# A minibinder against a Halobacteriales GNAT family acetyltransferase

The binder covered a largely helical patch on a GNAT family acetyltransferase from Halobacteriales. Alanine, proline and isoleucine side chains made part of this surface nonpolar, with polar residues alongside and arginines on the helix, a strand and a neighboring loop.

Target sequence: MTTVRSATPGEYPAVRSILNAAMLTVPSGLLARGSVLVACDDDRILGGLVLVGDSIEAVAVRPGRRGQGLGTALIERAAARRPRLRAGFDPSVRPFYDSLGFDITCDDGRCEGVLDAG

Starting binder sequence: HKLKKRDFIITLDIDADKLDDDEVEDIYIPVGVALSHESGGEVNQTYKKEDGKLVMNVTIIKEVQ

The 65-residue minibinder met this patch with its first helix and second strand. All structures were predicted, and every binding outcome was computed from their interfaces rather than measured.

## 1. E25M

The swap E25M was predicted to bind far better. In the binder's first helix, glutamate had rested against target R62 and P63. Methionine kept those contacts and reached target A21, suggesting that a flexible, nonpolar chain suited this spot. Binder Y28 also gained contact with A21, and binder D22 with target G64, while binder I29 drew away from target S17. The swap was carried forward.

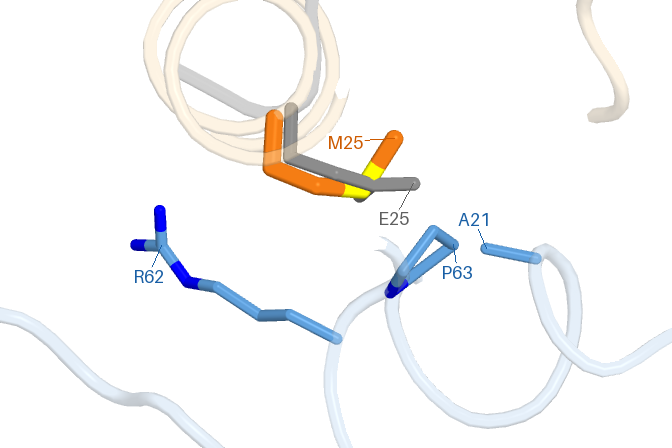
E25M beside target A21, R62 and P63, with the old side chain gray, the new one orange and target residues blue. These views use one predicted model apiece and draw its polar contacts as dashes; the text goes by what most predictions agree on, which may be fewer bonds.

## 2. I9T

I9T was predicted to be tolerated, with little change either way. Neither isoleucine nor threonine at this first-strand position made steady contact with the target. The best design so far kept I9.

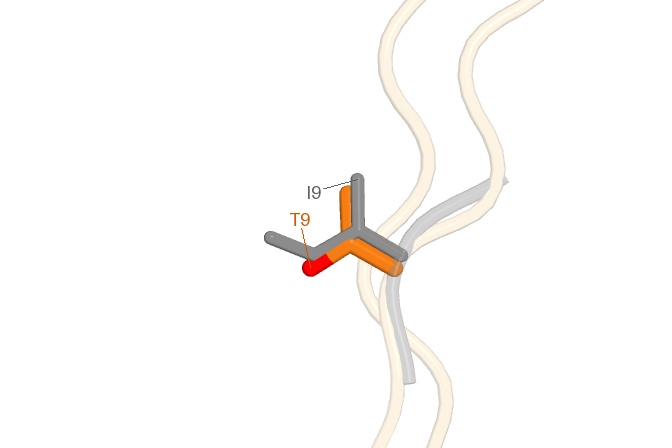
I9T, with no target residue near enough to be drawn.

## 3. I29R and S36T

Together, I29R and S36T made the candidate far less likely to bind, by the model. Binder I29 had lain against target A14 and I18, and binder S36, farther along the helix, against target P13. The candidate could not be placed reliably on the target, so its contacts were unknown. A long, charged arginine may have been a poor match for the nonpolar patch, but its effect could not be separated from that of threonine. Both swaps were dropped.

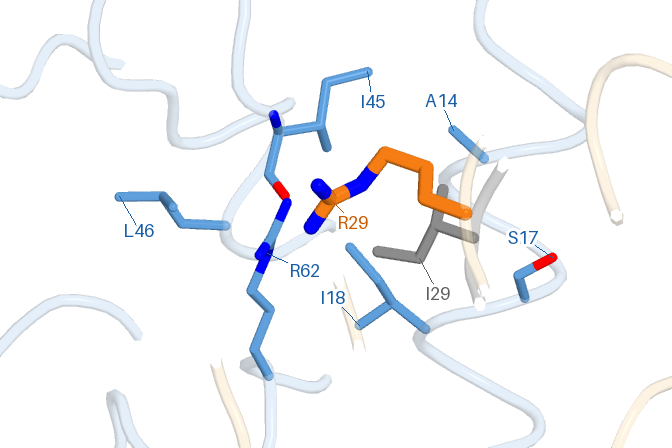
I29R laid onto the earlier design's pose, near target A14, S17, I18 and R62.

## 4. M25W

M25W was expected to reduce affinity sharply. Tryptophan retained methionine's contacts with target A21, R62 and P63 and added I18 and A22. However, binder D22 lost contact with target R65, and binder Y28 lost its hydrogen bond to the backbone of target S17. The rigid ring may have touched more surface at the cost of unsettling its neighbors. Methionine stayed.

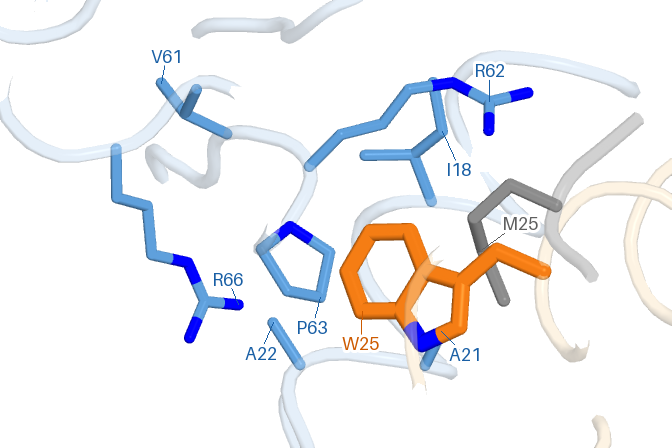
M25W among target I18, A21, A22, R62 and P63.

## 5. N44D, M56I and N57D

The combination of N44D, M56I and N57D was predicted to stabilize the complex. On the binder's second strand, N44 had hydrogen-bonded to target R16. Aspartate formed a salt bridge with that arginine and also lay against target N20, sharing a hydrogen bond. Binder positions 56 and 57, on the third strand, had no steady target contact before or after. The new charge pair was a plausible explanation, although N44D was not tested alone. All three swaps entered the best design so far.

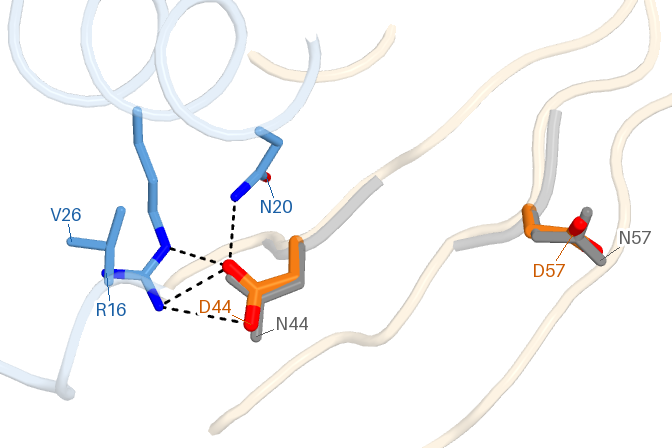
N44D and N57D, with target R16, N20 and V26.

## 6. I9T

Tried on the updated binder, I9T left predicted binding about the same. Once again, neither side chain engaged the target steadily, and the swap was not retained.

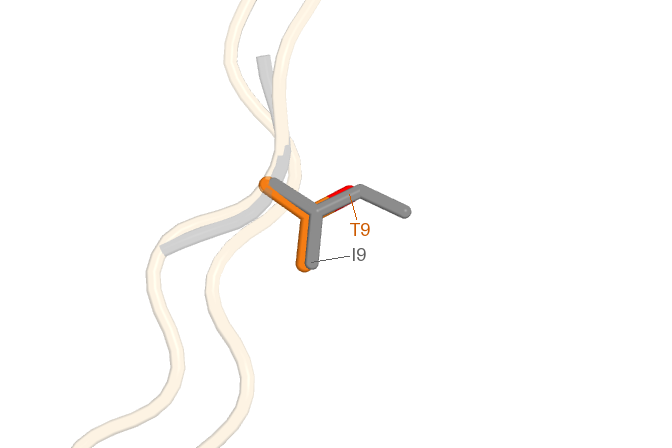
I9T, with no target residue within drawing distance.

## 7. D22S and D44N

A candidate carrying D22S and D44N was predicted to bind worse. Binder D22, in the helix, had formed salt bridges with target R44 and R62 and touched G64 and R65. Serine preserved only the backbone hydrogen bond to R62. On the binder's strand, N44 hydrogen-bonded to target R16 and N20 but lacked the salt bridge. Each swap removed a negative charge facing arginine, so either could have contributed. Neither was kept.

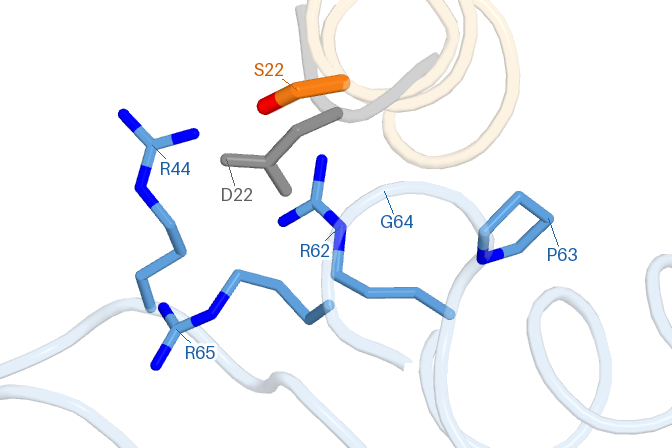
D22S near target R44, R62, P63, G64 and R65.

## 8. Q45F

Q45F was predicted to be highly damaging. The binder's second-strand glutamine had hydrogen-bonded to target S17 through its side chain and to target N20 through its backbone. Phenylalanine, lacking a polar side-chain group, kept only the backbone bond. Binder V43 also lost its backbone hydrogen bond to target R16, and binder Y28 its contact with target A21. The ring probably disrupted a polar part of the interface, and Q45 remained.

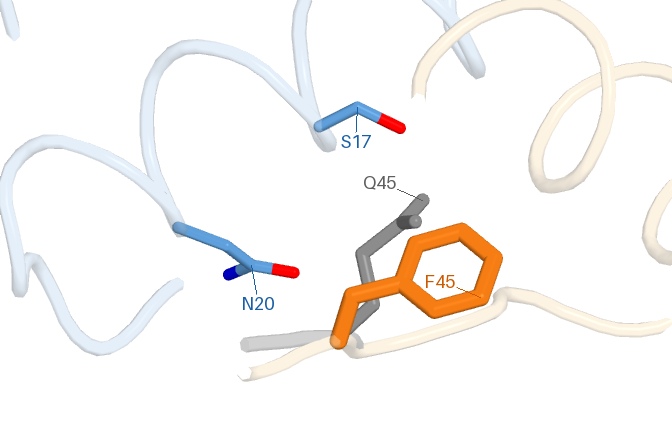
Q45F beside target S17 and N20.

## 9. I29L and Q45V

Pairing I29L with Q45V was predicted to destabilize the complex greatly. Leucine met target A14 and I18 as isoleucine had. Valine replaced glutamine's bonds to target S17 and N20 with a backbone hydrogen bond to S17. Binder M25 and Y28 both lost touch with target A21, though binder D22 gained a salt bridge to target R65. The missing amide, leucine's different branching, or both could have been responsible. The pair was discarded.

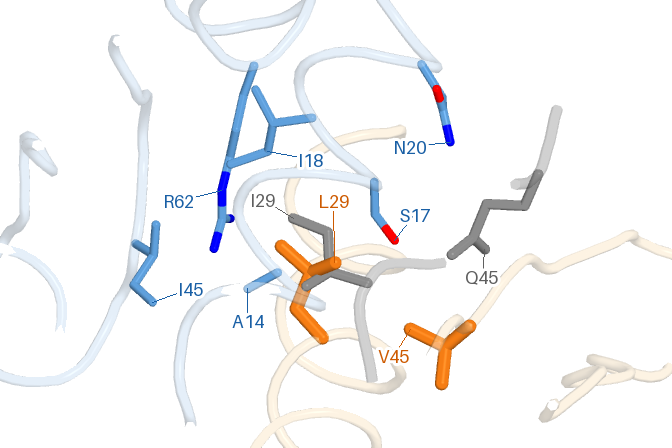
I29L and Q45V, with target A14, S17, I18 and N20.

## 10. E42D and D44N

With E42D and D44N, the design was less likely to bind, by the model. Shortening binder E42 on the second strand preserved its salt bridge to target R16 and hydrogen bond to target S28, but ended its close packing with S28 and its bond to the backbone of target G29. D44N again removed a salt bridge to R16, and binder V43 lost its backbone bond to that arginine. Both reach and charge may have mattered. The best design so far was unchanged.

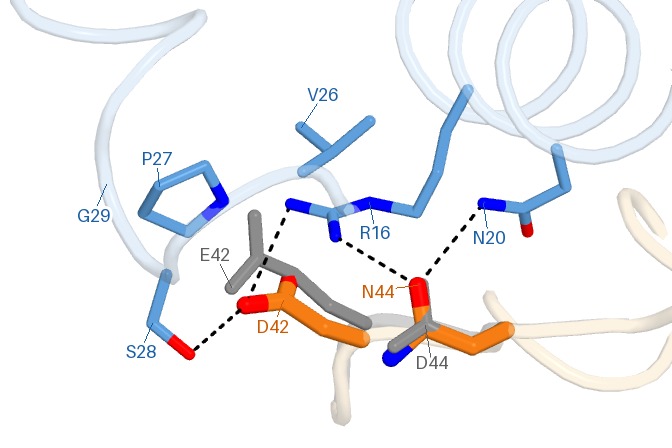
E42D and D44N near target R16, N20, S28 and G29.

## 11. D21R, E42Q and Y47I

The swaps D21R, E42Q and Y47I were together expected to reduce affinity. Binder position 21 touched target P63 with either side chain. Binder Q42 still met target R16 and S28, but without the salt bridge to R16 or the bond to the target's G29 backbone. Binder Y47 had only grazed P63, and isoleucine made no steady contact. The lost bonds at position 42 offered one explanation, though a positive charge at position 21, near the target's arginine-bearing loop, may also have hurt. None was carried forward.

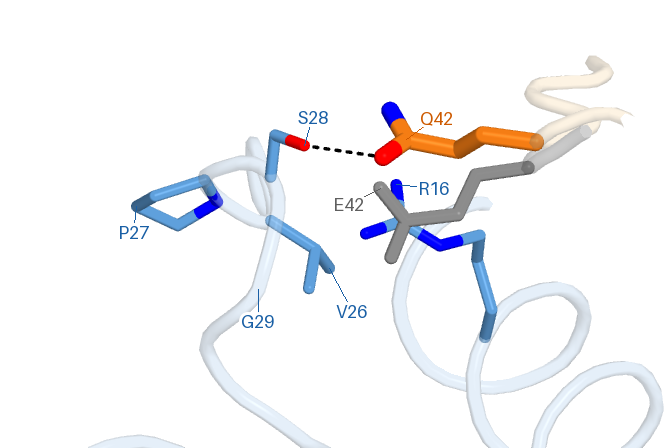
E42Q beside target R16, S28 and G29.

## 12. I29H

The I29H candidate was predicted to bind much worse. Histidine maintained contact with target A14 and I18 and added a hydrogen bond to target S17, while binder Y28 lost both its packing and its hydrogen bond with that serine. A flat, polar ring probably fitted this nonpolar spot less well than isoleucine, which was retained.

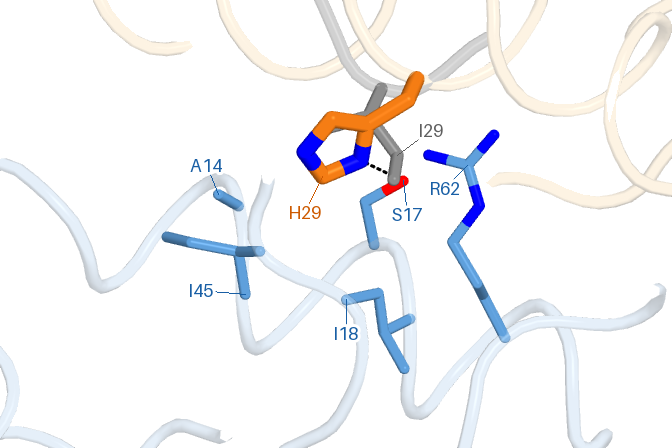
I29H among target A14, S17, I18, I45 and R62.

## 13. I29Y

I29Y was predicted to destabilize the complex severely. Tyrosine still touched target A14 and reached the backbone of target I45 with a hydrogen bond, but it gave up target I18. Binder Y28 also lost its bond to the target's S17 backbone. As with histidine, an added hydrogen bond apparently could not replace the fit of a compact aliphatic chain. I29 stayed.

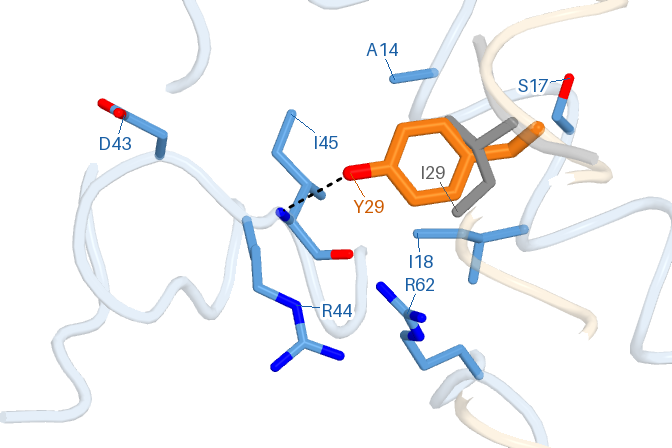
I29Y with target A14, S17, I18, R44 and I45.

## 14. D7S and Y28V

D7S combined with Y28V was expected to enhance affinity. Binder position 7, on the first strand, made no steady target contact in either form. In the helix, Y28 had leaned on target S17 and A21 and bonded to the S17 backbone, whereas valine merely brushed S17. Binder M25 gained contact with target I18, and binder V43 lost its backbone bond to target R16. The smaller residue might have let the helix settle differently, but the contacts did not clearly explain the gain, and neither swap was tested alone. Both were carried forward.

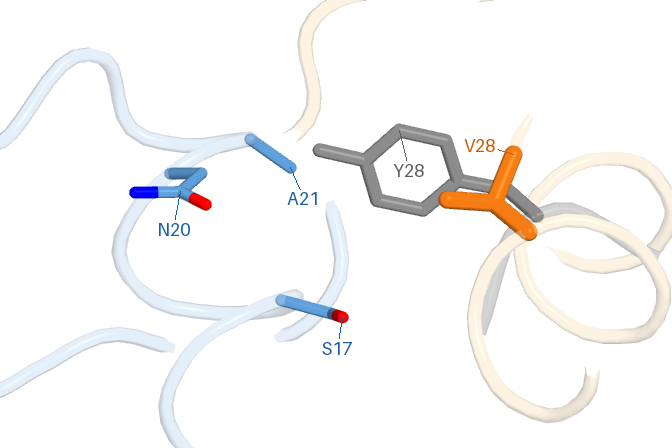
Y28V near target S17, N20 and A21.

## 15. H37N

Predicted affinity was essentially unchanged by H37N. The binder's helical histidine had made only glancing contact with target G10, and asparagine made no steady contact, suggesting that this edge contributed little. The best design so far kept H37.

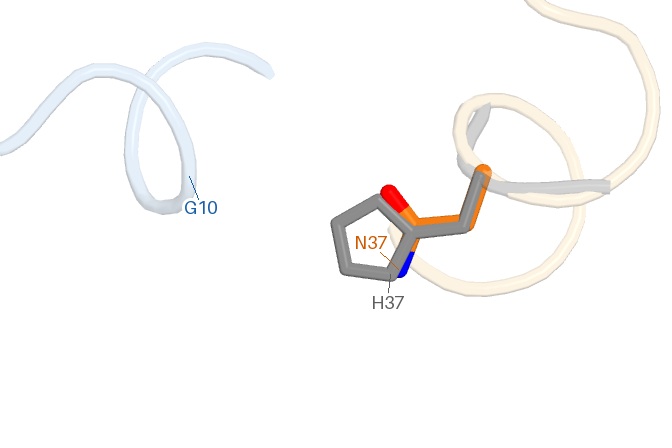
H37N beside target G10.

## 16. D44Q

D44Q was predicted to be damaging. Glutamine kept a hydrogen bond to target N20 and reached target V26, touching it and bonding to its backbone. It gave up the salt bridge to target R16 and the packing against N20, and binder L3 lost contact with target S28. This single swap supported the inference that a short, negatively charged side chain suited the position. D44 was retained.

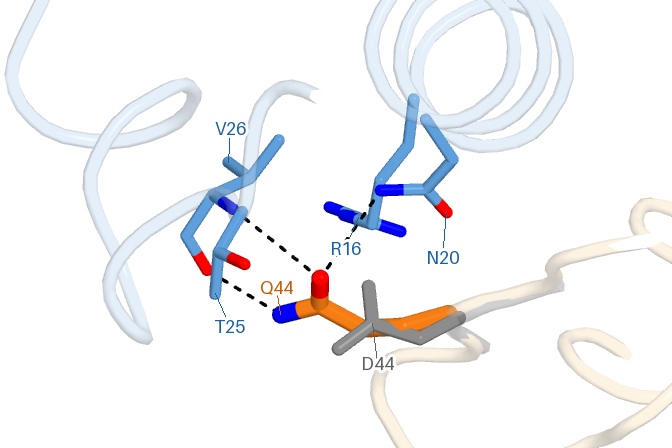
D44Q with target R16, N20, T25 and V26.

## The resulting design and the target's preferences

The best design overall was candidate 14, carrying D7S, E25M, Y28V, N44D, M56I and N57D. It was predicted to bind far better than the starting binder, with a confidently modelled interface.

Final binder sequence: HKLKKRSFIITLDIDADKLDDDEVMDIVIPVGVALSHESGGEVDQTYKKEDGKLVIDVTIIKEVQ

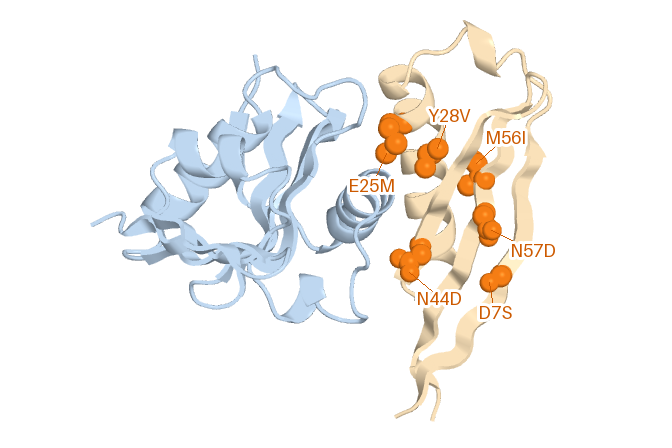
The whole final complex, with the target pale blue, the binder pale orange and side chains differing from the start as orange spheres.

Along the binder's helix, the predictions favored nonpolar side chains of moderate size: M25 against target I18, A21, R62 and P63, and I29 against target A14 and I18. Binder V33, which was never varied, covered target P13 and A14. Binder position 28 did not need an aromatic ring.

Around this patch, the favored design paired acids with arginines. Binder D22 and D26 faced target R44 and R62, while binder E42 and D44 faced target R16. The evidence was most direct for D44, since D22 and E42 changed only in combinations and D26 never changed. Binder Q45 supplied a polar side chain for target S17 and a backbone bond to target N20.

The predictions argued against tryptophan at binder position 25, polar rings and probably arginine at 29, nonpolar replacements at 45, and neutralizing the acids that faced arginines. Overall, they favored a close aliphatic fit and complementary charge over bulkier side chains that simply reached more of the target.